The target is a putative leucine-rich repeat domain, L domain-like protein, from Pentapetalae.

Target sequence: MFICFRQREFVYLEALKDSWQNIPPNWVGSDPCGDKWDGISCNDLRVTSITLLNINLTGELSGDIGQLSELQVLDLSYNKGLKGSLTQEIGKLKKLLHL

Starting nanobody, numbered sequentially along the chain: DVQLVESGGGLVQAGGSLRVSCAASGRPFLLQTMGWFRQAPGKEREFVAAINWILGSTYYADSVKGRFTISRDSAKNTVYLQMNSLKPEDTAVYYCAAATFYDDRGTPTQESYQYWGQGTQVTVSS

Predicted complex (target, then binder):
């Protein structure tokens, strides 16, 4: 079995969602782009935006976010139960336009 | 849920311009994509234009490229379609559409859109 960018990004997104509660119910399957996950934007099969504003997301924001190298927007605002500091991992996201 | 309301349709002479608007209400913060489709009498609904609500990138059908411009006003939760150099074949009901995800490959496909407006009539006379 060959691992590609899509499978690698899924692995990292799966790790993030496994550390969270109250994720969007349609975050099922193994292809965030092809399975049309709520709050996800894709370009050329790569995840470019994650926006999950005010959905009562709880848990930890893990360093795996730093592996989404095409990510331009990460907006998890207004989720009081979300914890974690990722200053170093956020620094790896060279295309990030909005946090 | 999200509600979409179009406005700005009307009658215009060939070569003229018209701007249609679509305002989103309810829970518009969920949206990743907004766009426009159109349906002429006796034809299937066809893609016109879309915008990634978050990143601002745009996508156009070949038949309107260079003549139509999609834009957004995030403060008003509204997208616009500026239609210039209108032709009689642009006559249609124009539908606003929206989705809670964005994928550039799915942008022209109406099955990628979850929310639809009621439509606004655009008539281009020769």

Every structure described here, and every gain, loss or lack of change in binding, is a computational estimate and not a measurement.

## Two aromatic residues

What happens when the binder takes F29Y in CDR1 and F101W in CDR3? The variant is expected to be a stronger binder and becomes the incumbent, the design that later variants build on and are compared with.

Tyr29 rests against the target's Leu53, which Phe29 only grazed, and Trp101 lies against the target's Lys36 as Phe101 did. The larger side chains may cover more surface, though neither can be credited alone. Elsewhere, the binder's Gln32 and Glu111 gain hydrogen bonds to the target's Ser49 and Lys36. The binder's Leu55 leaves the target's Val73, and its Arg105 gives up a salt bridge to Asp44 and sits near the like-charged Arg6.

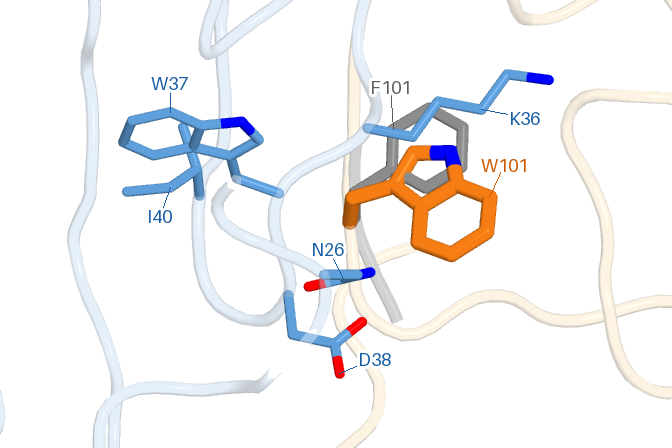
F101W near the target's Lys36, Trp37 and Asp38, with the old side chain gray, the new one orange and target residues blue. These views use one predicted model apiece and draw its polar contacts as dashes; the text follows the consensus of the predictions, so the two can differ.

## Threonine at 104

How does D104T in CDR3 fare? It is predicted to impair binding severely. The binder's Asp104 pairs backbone to backbone with the target's Cys42, lies against Asn43 and hydrogen-bonds to the backbone of Asp44. With threonine, the binder cannot be placed reliably, suggesting that this branched, neutral residue does not support the same arrangement.

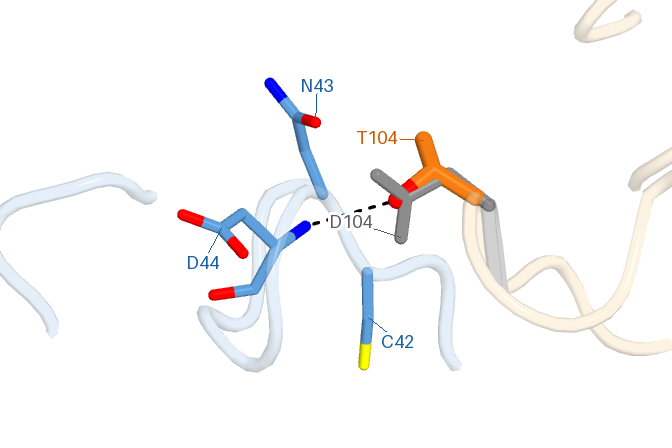
D104T beside the target's Cys42, Asn43 and Asp44.

## Positions 29 and 112

What about Y29F together with S112D in CDR3? This variant is a far poorer predicted binder. The restored Phe29 still meets the target's Leu53, and Asp112 forms a salt bridge with the target's Lys36, which Ser112 hardly reached. The binder's Gln32 loses its bond to Ser49. These contacts do not explain so large a drop, but they show that a new salt bridge is no guarantee of a predicted gain.

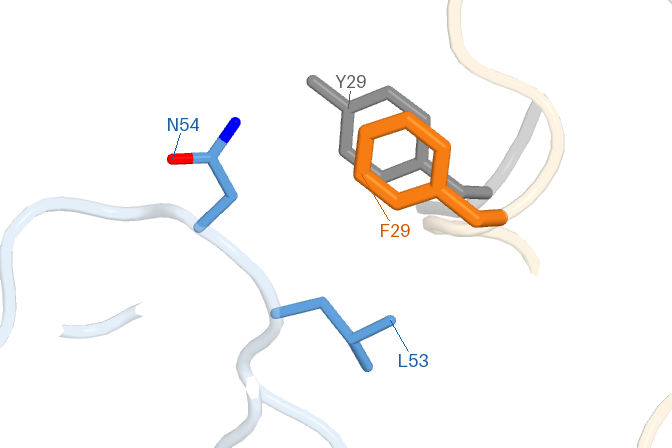
Y29F beside the target's Leu53 and Asn54.

## Glutamate at 104

What does D104E do? It is computed to be unfavorable. Glu104 keeps the negative charge and the contacts with the target's Asn43 and Asp44, but loses the backbone pairing with Cys42. The extra methylene probably shifts the binder's main chain away from the target strand.

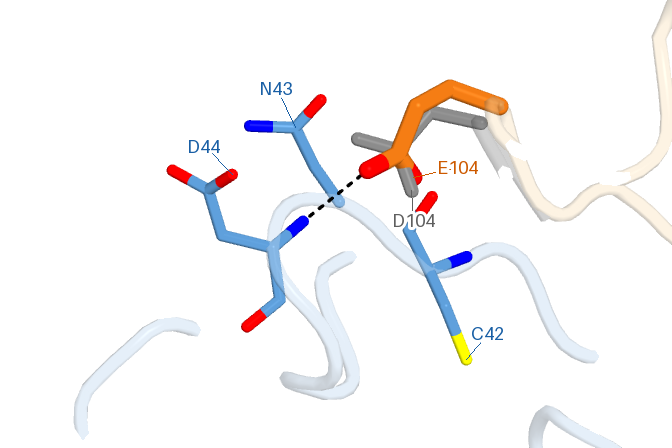
D104E near the target's Cys42, Asn43 and Asp44.

## Methionine at 100

How does the binder respond to T100M in CDR3? It is expected to be a weaker binder. The backbone bond to the target's Gly39 survives, but methionine merely leans on the target's Asp38, where threonine made a hydrogen bond. A hydroxyl seems the better partner for this acidic residue. The binder's Gln32 also loses its bond to Ser49.

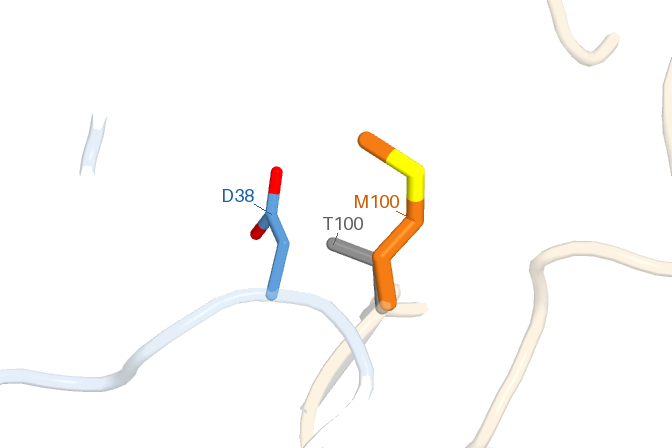
T100M next to the target's Asp38.

## Valine at 54

Does I54V in CDR2 matter? Predicted binding is essentially unchanged, and the incumbent keeps Ile54. Valine covers the target's Thr51 and Val73 as isoleucine does, so either branched hydrophobic residue appears to suffice. The bond from the binder's Gln32 to Ser49 disappears here too, suggesting that it contributes little.

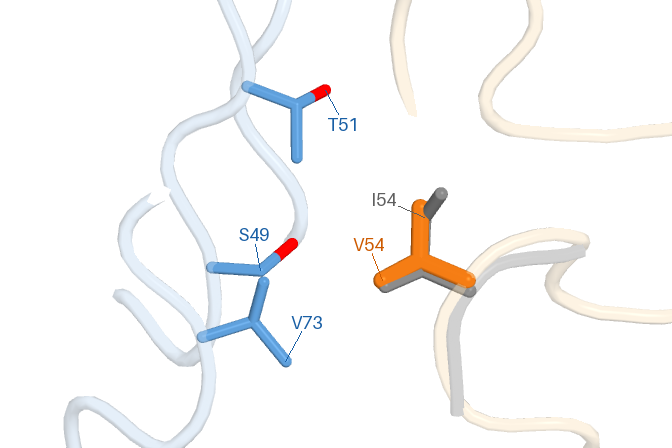
I54V with the target's Ser49, Thr51 and Val73.

## Phenylalanine at 102

What follows from Y102F in CDR3? It is computed to be about neutral and is not adopted. Both residues pair through their backbones with the target's Ile40 and Cys42 and lie against Ser41 and Cys42. None of these contacts requires the tyrosine hydroxyl.

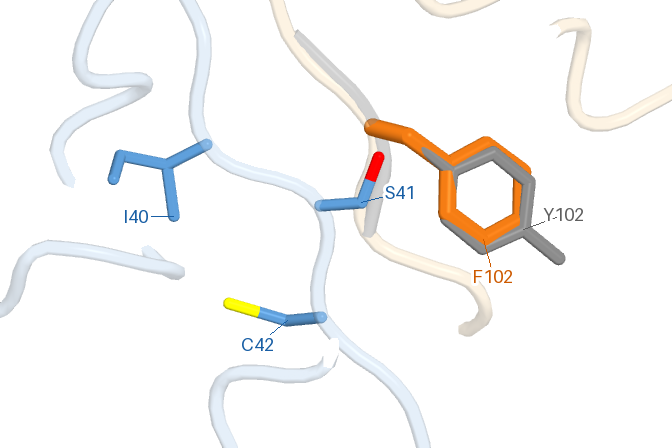
Y102F along the target's Ile40, Ser41 and Cys42.

## Tryptophan at 29 and 103

What comes of Y29W with D103W in CDR3? The pair is computed to be strongly unfavorable, and no dependable complex emerges. In the incumbent, Tyr29 meets the target's Leu53, while Asp103 brushes Cys33, Gly34 and Cys42. Tryptophan may be too bulky at either site, but the effects cannot be separated.

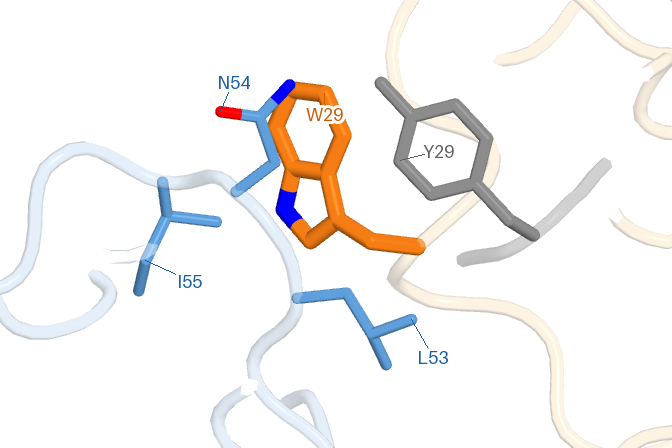
Y29W near the target's Leu53, Asn54 and Ile55.

## Positions 32 and 105

How do Q32E in CDR1 and R105S in CDR3 fare together? They are predicted to impair binding greatly, leaving the binder's position uncertain. Gln32 hydrogen-bonds to the target's Gly39 backbone, Ser41, Ser49 and Thr51, and glutamate replaces its amide donor with a charge. Ser105 removes a positive charge near the target's Arg6, but also the long side chain that lay against Leu45. Either substitution could be responsible.

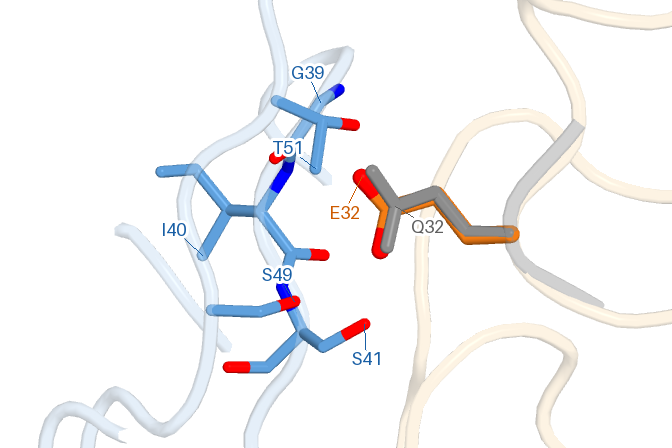
Q32E near the target's Gly39, Ser41, Ser49 and Thr51, with the variant laid onto the earlier design's pose.

## Positions 104 and 111

What is the effect of D104K with E111Y, both in CDR3? The result is expected to be a much weaker binder, with no trustworthy placement. Lysine reverses the charge beside the target's Cys42 to Asp44, and tyrosine replaces a glutamate joined to the target's Lys36 by a backbone hydrogen bond. The earlier results make position 104 a plausible cause, without clearing position 111.

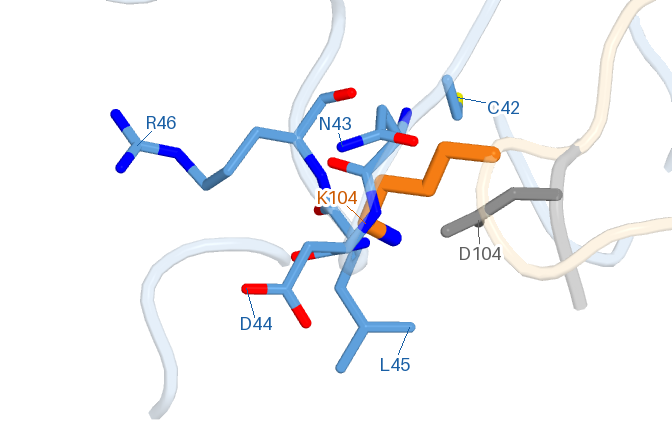
D104K near the target's Cys42 to Arg46, with the variant laid onto the earlier design's pose.

## Asparagine at 32

What does Q32N bring? It is predicted to improve binding, and this variant becomes the incumbent. Asn32 keeps the hydrogen bond to the target's Ser41, although in this model it lacks glutamine's contacts with Gly39, Ser49 and Thr51. The binder's Arg105 also moves away from the target's Arg6. A shorter amide may fit more comfortably against the strand, but the contacts alone do not account for the gain.

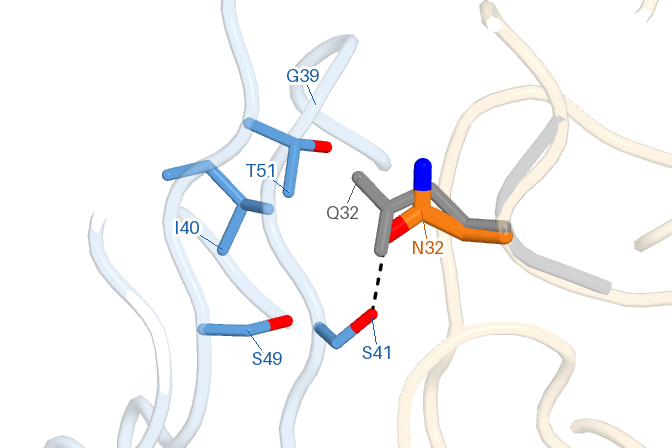
Q32N among the target's Gly39, Ser41, Ser49 and Thr51.

## Threonine at 104, with Asn32

How does D104T fare with Asn32 in place? It again gives a far poorer predicted binder. Asp104 still holds the target's Cys42, Asn43 and Asp44 in the incumbent, whereas the threonine variant has no well-defined position. The preference for aspartate seems to persist across the change in CDR1.

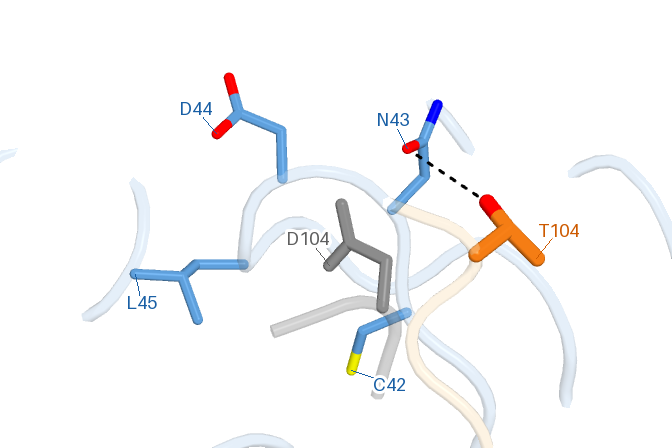
D104T beside the target's Cys42 to Leu45.

## Glutamate at 101 and 112

What happens with W101E and S112E, both near the target's Lys36? They are computed to be highly unfavorable, and the complex cannot be modelled with confidence. Glutamates could in principle pair with the lysine, but Glu101 sacrifices the ring that lay against it, and the target's Asp38 is nearby. Lost surface contact or repulsion may be at work, with neither substitution singled out.

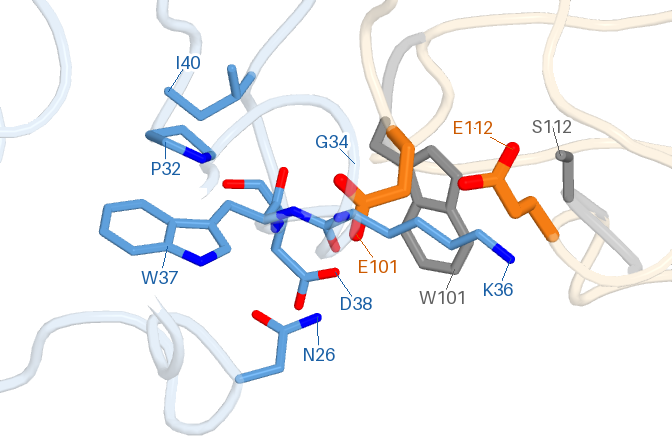
W101E and S112E around the target's Lys36, Trp37 and Asp38, with the variant laid onto the earlier design's pose.

## Valine at 105

What does R105V do? The variant is expected to be a far weaker binder, and its placement is unresolved. In this incumbent, Arg105 forms a salt bridge with the target's Asp44 and lies along Leu45. Valine has neither the charge nor the reach, which may also be why the variant carrying Ser105 fared poorly.

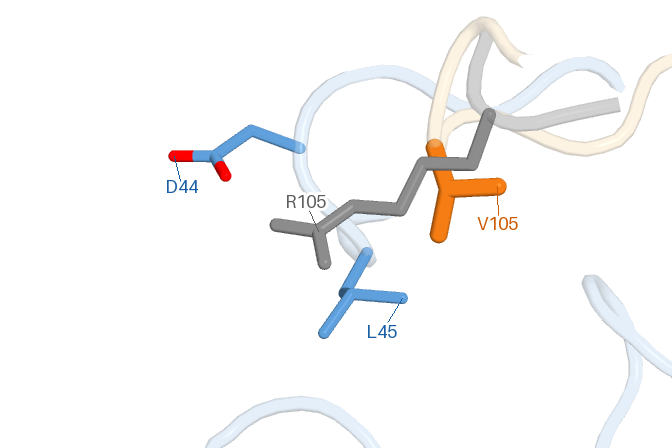
R105V near the target's Asp44 and Leu45, with the variant laid onto the earlier design's pose.

## Serine at 104

What about D104S? It is predicted to impair binding sharply, with no reliable model of the contacts at the target's Cys42 to Asp44. Serine is small and unbranched, so threonine's branching cannot be the whole explanation. Since glutamate does the least harm, this site probably favors a carboxylate, ideally at aspartate's length.

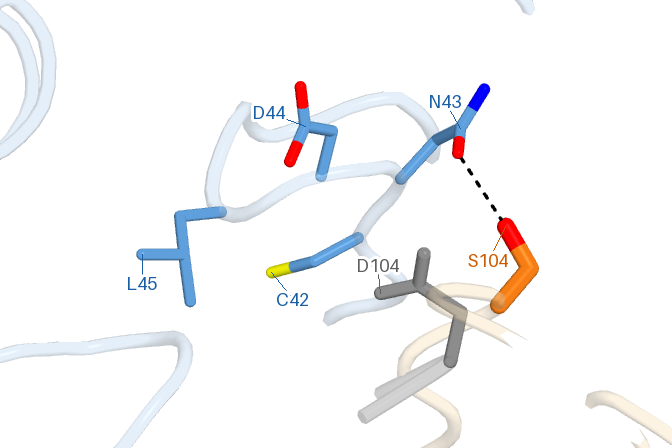
D104S beside the target's Cys42 to Leu45.

## Phenylalanine at 102, with Asn32

How does Y102F fare on the present incumbent? It yields a better predicted binder and is carried forward. Phe102 keeps the backbone pairing with the target's Ile40 and Cys42 and the contact with Ser41 and Cys42, so the contacts do not explain the gain. The same substitution was neutral alongside Gln32, so its benefit may depend on Asn32, which also touches Ser41, or reflect variation between predictions.

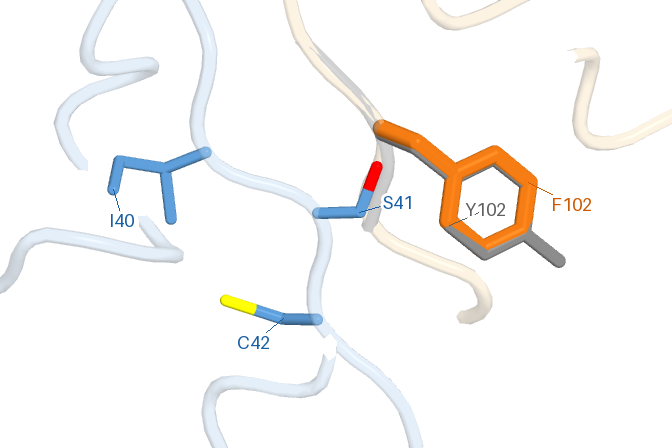
Y102F against the target's Ile40, Ser41 and Cys42.

## Asparagine at 103

What follows from D103N? It is computed to be very unfavorable. Asn103 keeps aspartate's contact with the target's Cys33 and even adds a hydrogen bond to its backbone. The loss is not evident from these contacts. The negative charge, also removed in the variant carrying Trp103, may matter indirectly.

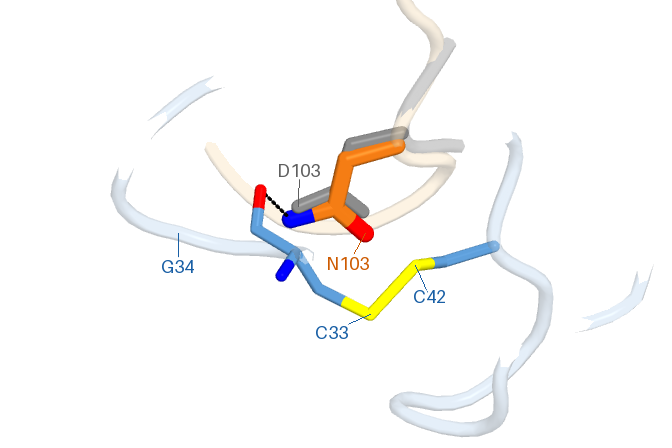
D103N near the target's Cys33, Gly34 and Cys42.

## What the predictions favor

Which design comes out best? The one carrying F29Y, Q32N, F101W and Y102F is expected to be a much stronger binder than the starting nanobody, although its modelled interface is only moderately certain.

Its sequence: DVQLVESGGGLVQAGGSLRVSCAASGRPYLLNTMGWFRQAPGKEREFVAAINWILGSTYYADSVKGRFTISRDSAKNTVYLQMNSLKPEDTAVYYCAAATWFDDRGTPTQESYQYWGQGTQVTVSS

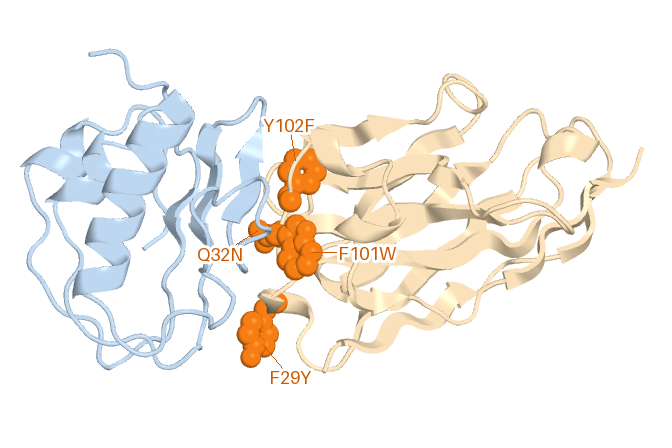
The final complex, with the target pale blue, the binder pale orange and the side chains that differ from the start as orange spheres.

What does this target want from a binder? The predictions favor a CDR3 that runs along the target's Gly39 to Cys42, bonded through the backbones of the binder's residues 100, 102 and 104. They favor a hydroxyl at 100 for the target's Asp38, a large aromatic at 101 against Lys36, and an aromatic at 102, preferably phenylalanine when Asn32 is present. Aspartate is preferred at both 103 and 104, and arginine at 105, where it meets Leu45 and, in some models, Asp44.

Outside CDR3, they favor a short, neutral amide at 32, which in the final model touches the target's Gly39 and hydrogen-bonds to Ser41 and Thr51. Tyr29 meets Leu53, though its benefit is seen only together with Trp101, and either isoleucine or valine at 54 covers Thr51 and Val73.

The predictions argue against replacing Asp103 or Asp104, even conservatively, shortening Arg105, or putting methionine at 100. Variants that add acidic residues near the target's Lys36 also fare badly, though each carries more than one substitution. An added hydrogen bond or salt bridge is not, by itself, a sign of a better predicted binder.